# Side-chain changes in a minibinder for an Elizabethkingia DUF3168 protein

A lone phenylalanine, carried on a loop, marked the binding site on the target, a DUF3168 domain-containing protein from Elizabethkingia. The rest of the site was spread over helices, strands and loops, and mixed polar, charged and nonpolar side chains.

Target sequence: MNSQQLNSVTYKILNKSSELVTTLGGSIYKGNFRPTDSLKDDICVNVLALTDRSPQIGIANINIYVADQKQTIYGKENNVPNYSRLSQLSDLVEKALNDGLTDPEFENIGFSILENRDFQNEGNTRPEHYQNIRVQYIIT

Starting binder, a helical minibinder of 84 residues: EVARLEREKARVFRLYWEAMDRTNDYNARKAAEAGDPSDATQNYFKENDPRGRALDAEKMALLDELLAVNDRLERARRRARRRQ

Here is the predicted structure of the unmutated complex.
Amino acid sequence: MNSQQLNSVTYKILNKSSELVTTLGGSIYKGNFRPTDSLKDDICVNVLALTDRSPQIGIANINIYVADQKQTIYGKENNVPNYSRLSQLSDLVEKALNDGLTDPEFENIGFSILENRDFQNEGNTRPEHYQNIRVQYIIT
Amino acid sequence: EVARLEREKARVFRLYWEAMDRTNDYNARKAAEAGDPSDATQNYFKENDPRGRALDAEKMALLDELLAVNDRLERARRRARRRQ
């Protein structure tokens, strides 16, 4: 398997979750091709590395982009992460990945979550944060 | 009503998934024919090839329909709970 195929596998696994798709509302992208002017909550999947010998070890980022909430702090309006929605979508992504482990189409693929952290997304026109879920794959 | 909307959601979701698969298959084939099967080249066809754009638009229209059905379903579920 090459990195493009693993990216497509991850994309398919996430899209098989109707709950994730309908809760997200935006699009799931293969690679970093989400428009910087998107006003939607979106997901990007990007495989960073994949070894060439069996069993292959793969590393991917799954980034979940969510609009900030407005909050008044010391009389000033601020943009703060929507932690509730970031957490909700993160849980749905993890569930979709776990369901993929039981799917016969993906039976040769295992995964584990390496990191799950949020970051401000400064490059987008919408005030937002993203949840970064770093996944390690084992492919036999 | 809830049961009917659940069946409609499942039907529209299947159509969305099939449209997503068609879009991906087309863009992957076009990228392979160009000698570069990369995600960057597939994304180029999705954005710049008239058929690739049309397939993506069909997928996006089905996503919009799916979201509308899901909204109706969630409203129906809330109404059913209030009647208990």

At the start, the binder's first helix lay along the target from Tyr11 to Val21. Its second helix reached target Gln4, Asn7 and the loop's Phe33, and its third rested on target Thr22 and Gly25. All structures and outcomes here were computed, and none was checked by experiment. Each round was built on the best design so far and compared with it.

Round 1. Binder aspartate 39 went to alanine and glutamate 65 to glutamine, and the pair came out behind in the prediction. Asp39, on the second helix, had hydrogen-bonded to target Asn7 and lain against target Gln4, which it also bonded through its backbone. Glu65, on the third helix, had no lasting contact. The variant could not be placed reliably on the target. Losing the aspartate seemed the likelier cause, but the changes were not separated, and neither was kept.

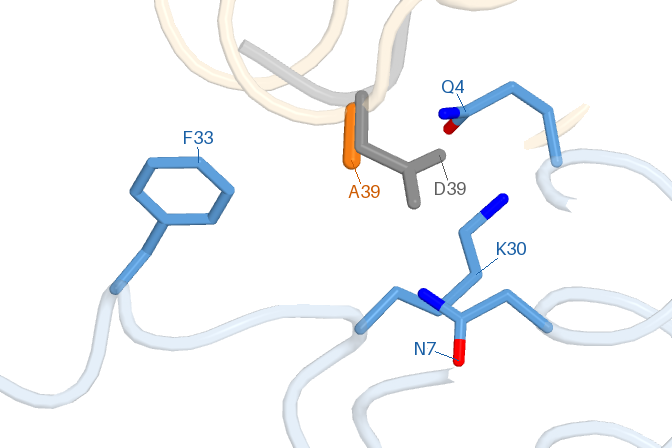
Aspartate 39 to alanine, overlaid on the earlier pose, with the old side chain in gray, the new one in orange, and target Gln4, Asn7, Lys30 and Phe33 in blue. Each close-up shows one of several predicted models, with close polar atoms joined by dashes; the text follows the consensus of the predictions, so the two can differ.

Round 2. Changing binder phenylalanine 13 to leucine was predicted to be helpful. On the first helix, the ring had covered target Lys16, Ser17 and Ser18, whereas leucine met only Ser18. Binder Trp17 gained a hydrogen bond to the backbone of target Asn15, while binder Tyr16 left target Val21 and binder Asp39 lost its backbone bond to target Gln4. The smaller side chain may have let the helix settle differently. Leu13 was carried forward.

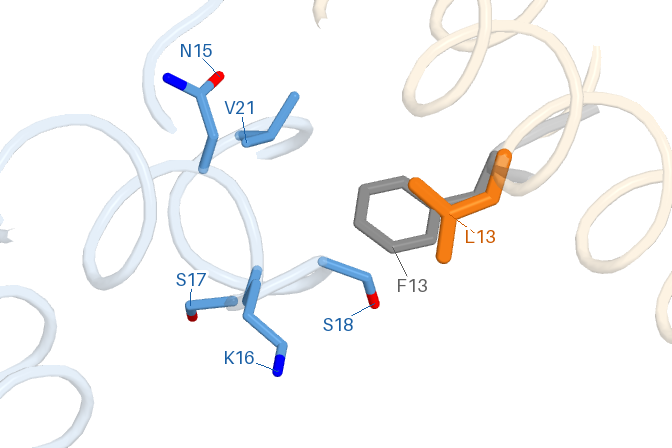
Phenylalanine 13 to leucine, beside target Asn15, Lys16, Ser17, Ser18 and Val21.

Round 3. With asparagine 43 changed to isoleucine, the binder was far less likely to bind, by the model. The asparagine, on the second helix, had rested against target Phe33. A nonpolar side chain might seem a natural partner for that ring, but no trustworthy complex emerged, perhaps because branched isoleucine fitted worse than a flat amide. Asn43 stayed.

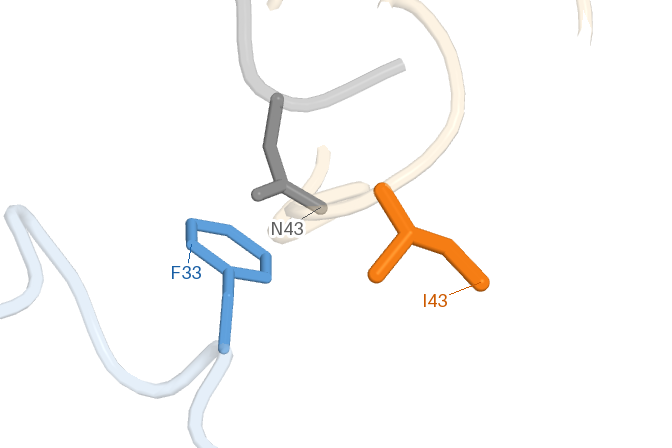
Asparagine 43 to isoleucine, overlaid on the earlier pose next to target Phe33.

Round 4. Binder leucine 66 was changed to tyrosine, and predicted affinity was much lower. Leu66 had pressed on target Thr22 from the third helix. The variant's position on the target was uncertain, so crowding by the longer, rigid ring was only a possible explanation. The change was dropped.

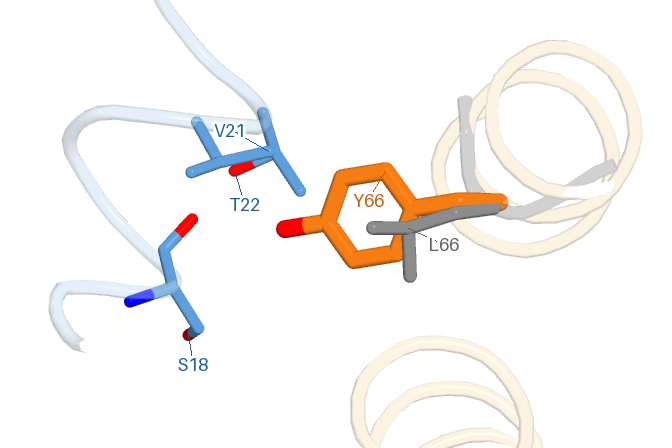
Leucine 66 to tyrosine, overlaid on the earlier pose near target Ser18, Val21 and Thr22.

Round 5. The change of binder aspartate 39 to leucine was predicted to be very harmful. Leucine resembles aspartate in outline, but its side chain cannot make the hydrogen bond to target Asn7, and the model found no convincing arrangement for the complex. This suggested that shape alone was not enough here, and Asp39 was retained.

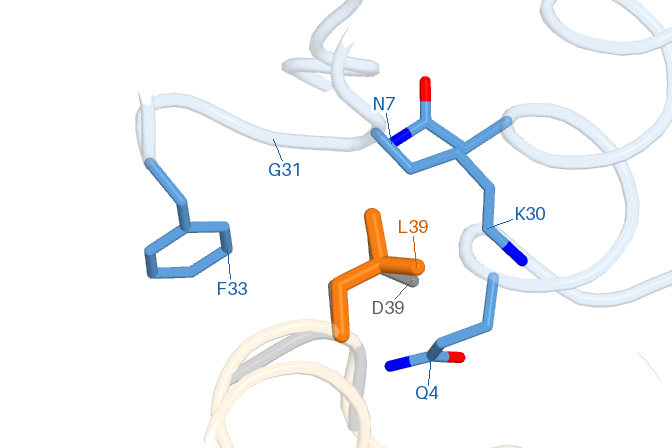
Aspartate 39 to leucine, overlaid on the earlier pose among target Gln4, Asn7, Lys30 and Phe33.

Round 6. Changing binder alanine 28 to glutamate put the design far ahead in the prediction. Alanine, on the first helix, had made no consistent contact. Glutamate reached target Ser8 with a hydrogen bond and target Lys30 with a salt bridge, and binder Asn24 also gained a hydrogen bond to that lysine. A longer, negatively charged side chain apparently engaged polar groups that a methyl could not reach. Glu28 was kept.

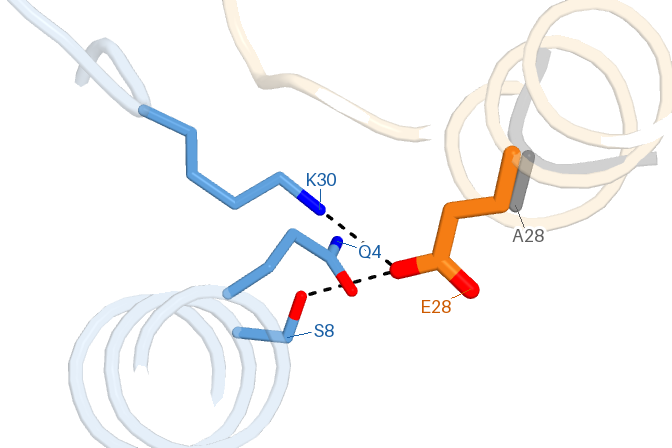
Alanine 28 to glutamate, with target Gln4, Ser8 and Lys30.

Round 7. Binder aspartate 39 went to glutamate and glutamate 47 to histidine, which left predicted affinity far lower. Asp39 had been hydrogen-bonding to target Asn7 and leaning on target Lys30, while Glu47, farther along the second helix, had no regular partner. No dependable pose was obtained. The extra methylene at 39 may have misplaced the carboxylate, although the histidine could not be ruled out. Both changes were discarded.

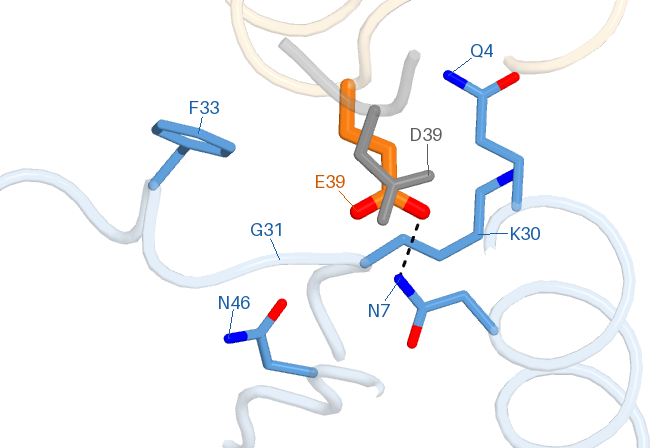
Aspartate 39 to glutamate, among target Gln4, Asn7, Lys30, Phe33 and Asn46.

Round 8. Changing methionine 20 to valine and asparagine 24 to leucine made the binder much more likely to bind, by the model. Both sat on the first helix. Valine touched target Tyr11 and Asn15, as methionine had. Leucine gave up asparagine's hydrogen bond to target Lys30 and nestled against target Tyr11, Lys12 and Lys30, where an aromatic ring and the lysines' hydrocarbon stems plausibly suited it. Binder Tyr16 returned to target Val21, and binder Asp39 gained a salt bridge with target Lys30. Neither change could be credited alone, and both were carried forward.

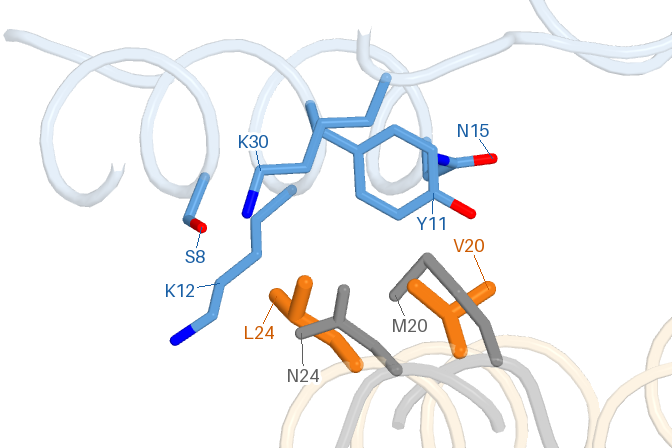
Asparagine 24 to leucine and methionine 20 to valine, with target Ser8, Tyr11, Lys12, Asn15 and Lys30.

Round 9. When binder glutamine 42 was changed to aspartate, the design fell far behind in the prediction. Glutamine, on the second helix, had hydrogen-bonded to target Lys30. The shorter aspartate lay against target Phe33 instead, despite a charge suited to the lysine. Binder Leu24 also lost touch with target Lys30, and binder Glu28 lost its bonds to target Ser8 and Lys30, suggesting a wider disturbance around the lysine. Gln42 remained.

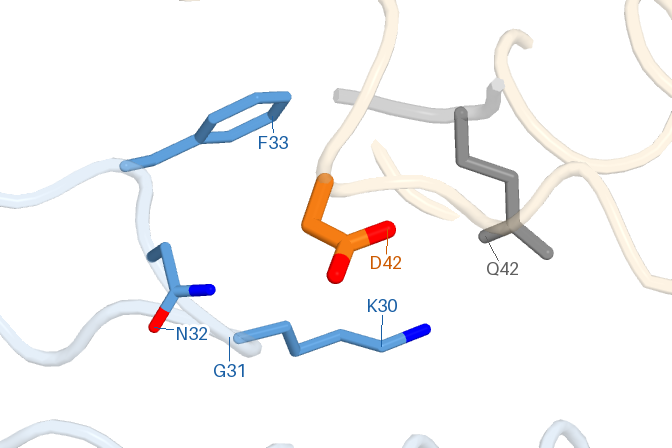
Glutamine 42 to aspartate near target Lys30, Gly31, Asn32 and Phe33, with the old binder overlaid on the new pose.

Round 10. Binder alanine 40 to valine was predicted to be strongly harmful. Alanine had only grazed target Phe33 from the second helix, and valine found no stable contact. Binder Glu28 lost its links to target Ser8 and Lys30, and binder Asp39 no longer lay snugly against that lysine. Valine is bulkier and less comfortable in a helix, so it may have shifted the neighboring structure. It was not kept.

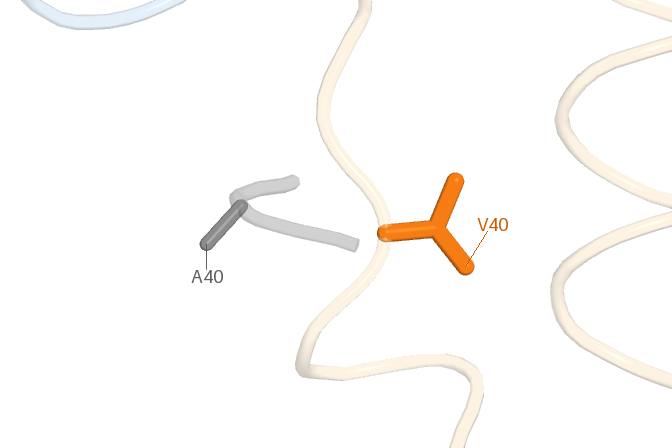
Alanine 40 to valine, with the old binder overlaid on the new pose and no target residue near enough to draw.

Round 11. With binder aspartate 39 changed to asparagine, predicted affinity was lower. The amide preserved the hydrogen bond to target Asn7, still lay against target Lys30 and also touched target Phe33, but the salt bridge was gone. Since the side chains are nearly equal in size, the comparison pointed to a contribution from the charge itself. The aspartate stayed.

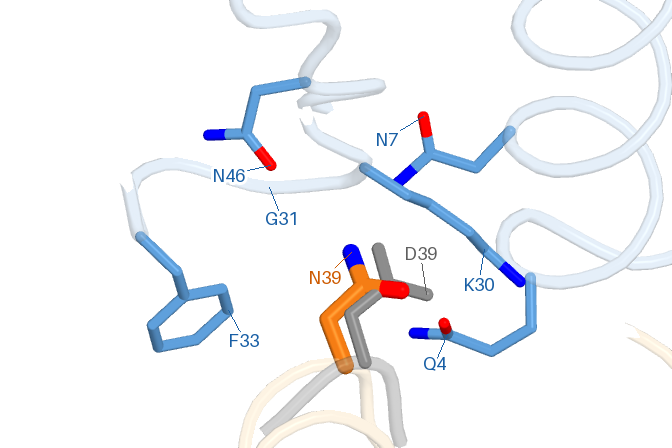
Aspartate 39 to asparagine, surrounded by target Gln4, Asn7, Lys30, Phe33 and Asn46.

Round 12. Changing glutamate 28 to glutamine left the binder much less likely to bind, by the model. Glutamate had bonded to target Ser8 and paired with target Lys30. Glutamine has the same reach without the charge, so the salt bridge probably mattered, though the variant's placement was too doubtful for its contacts to be read. Glu28 was retained.

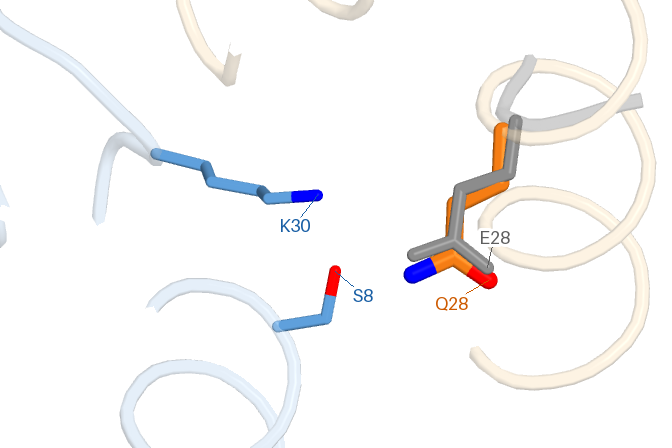
Glutamate 28 to glutamine, overlaid on the earlier pose beside target Ser8 and Lys30.

Round 13. Binder lysine 46 was changed to tryptophan, and the variant came out far behind in the prediction. The lysine, on the second helix, had just brushed target Tyr29, and tryptophan made no persistent contact. So small a difference in contacts did not explain so large a drop. The change was set aside.

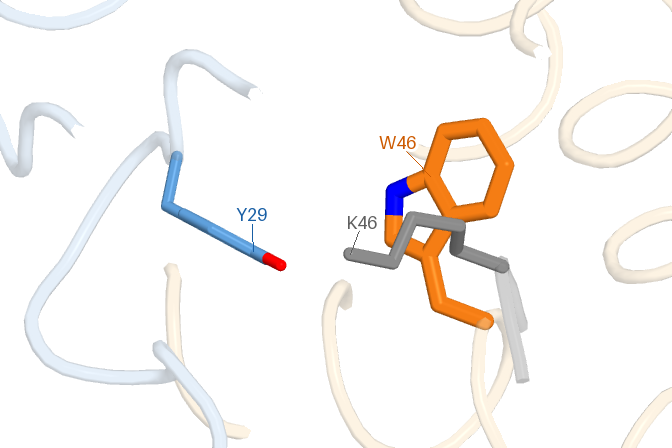
Lysine 46 to tryptophan, with target Tyr29.

Round 14. Binder aspartate 39 to alanine, this time alone, was predicted to be highly harmful. Alanine made only a backbone hydrogen bond to target Gln4. The bond to target Asn7 disappeared, as did the packing and salt bridge with target Lys30, and binder Leu24 also came away from that lysine. A backbone contact apparently could not stand in for the carboxylate, and the best design so far was unchanged.

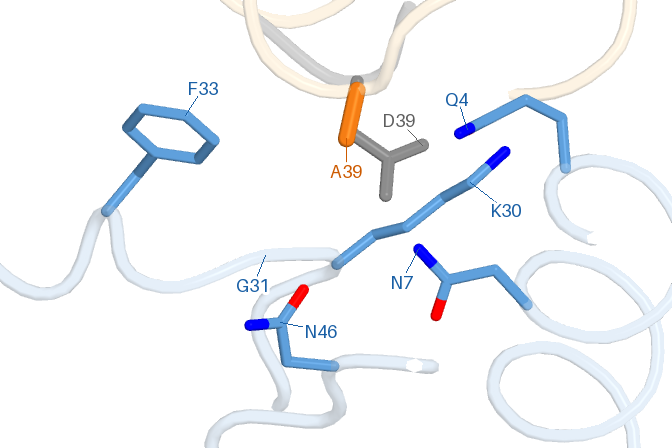
Aspartate 39 to alanine, with target Gln4, Asn7, Lys30, Phe33 and Asn46.

Round 15. After binder leucine 67 was changed to tyrosine, predicted affinity was lower. This third-helix position kept its contact with target Thr22 and Gly25, and tyrosine added hydrogen bonds to the backbone of target Val21, Gly25 and Gly26. The contacts did not account for the decline, though burying a hydroxyl can cost more than its new bonds repay. Leu67 stayed.

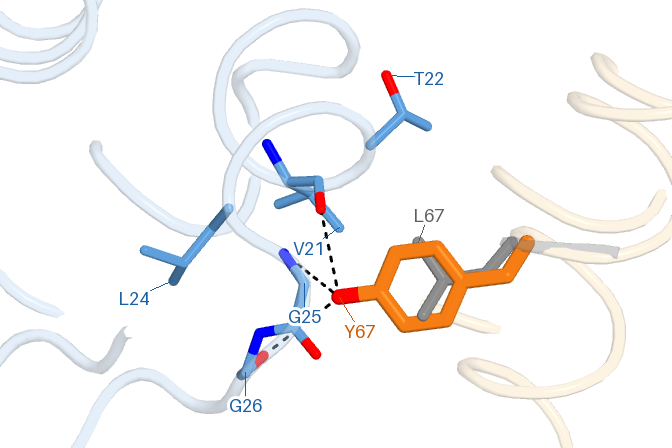
Leucine 67 to tyrosine, against target Val21, Thr22, Gly25 and Gly26.

Round 16. Changing aspartate 39 to tryptophan made the binder far less likely to bind, by the model. The large ring spread across target Ser3, Gln4, Asn7, Lys30 and Phe33, but lacked aspartate's hydrogen bond to Asn7 and salt bridge with Lys30. Broad contact seemed a poor substitute for matched polar chemistry, and the tryptophan was dropped.

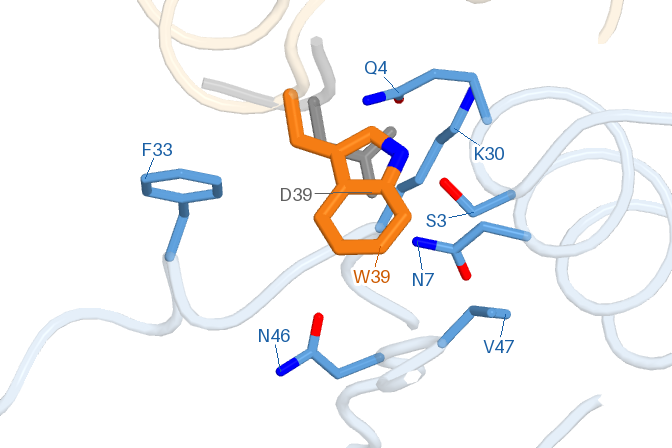
Aspartate 39 to tryptophan, among target Ser3, Gln4, Asn7, Lys30 and Phe33.

Round 17. Binder serine 38 to phenylalanine came out far behind in the prediction. In the loop before the second helix, either side chain merely skimmed target Gln4. Elsewhere, binder Met60 met target Ser27, but binder Glu28 lost its bonds to target Ser8 and Lys30, and binder Asp39 lost its hydrogen bond to target Asn7. Serine often caps the start of a helix, so replacing it may have unsettled this region. Ser38 was retained.

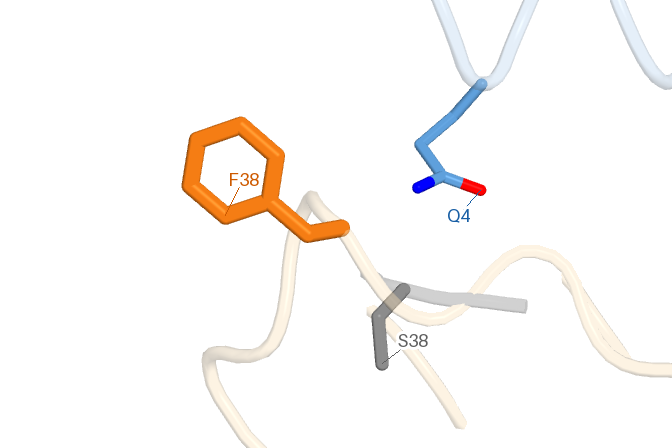
Serine 38 to phenylalanine, beside target Gln4.

The best design overall came from round 8. It combined phenylalanine 13 to leucine, methionine 20 to valine, asparagine 24 to leucine and alanine 28 to glutamate. Its predicted affinity was far higher than that of the start, and its interface was modelled with confidence.

Final binder sequence: EVARLEREKARVLRLYWEAVDRTLDYNERKAAEAGDPSDATQNYFKENDPRGRALDAEKMALLDELLAVNDRLERARRRARRRQ

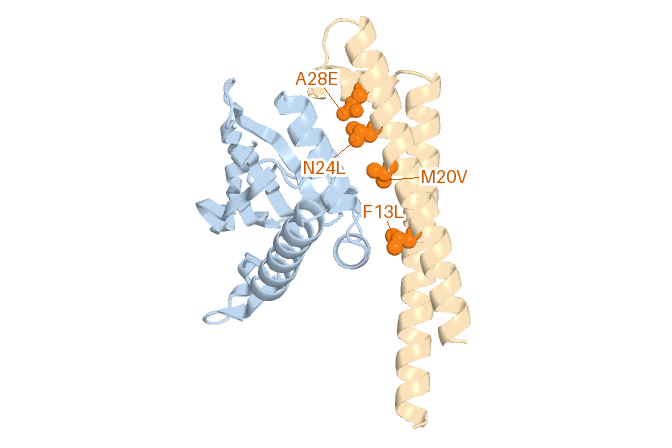
The whole final complex, with the target in pale blue, the binder in pale orange and the side chains that differ from the start as orange spheres.

The predictions favored a binder that surrounded target Lys30 with well-placed polar groups. Binder Glu28 paired with it while bonding to target Ser8, binder Asp39 paired with it while bonding to target Asn7, and binder Gln42 added a neutral hydrogen bond. Both charge and reach appeared to count, since amides fell short at 28 and 39 and a shorter acid fell short at 42.

Along the binder's first helix, the model preferred aliphatic side chains: leucine at 13 against target Ser18, and valine at 20 together with leucine at 24 over target Tyr11. Binder Tyr16 and Trp17, never varied, hydrogen-bonded to target Asn15. Binder Asn43 met target Phe33, and binder Leu66, Leu67 and Asn70 covered target Thr22.

The predictions argued against replacing binder Asp39, against branched nonpolar residues at binder positions 40 and 43, and against large aromatics at 38, 46, 66 and 67, even where a ring added contacts.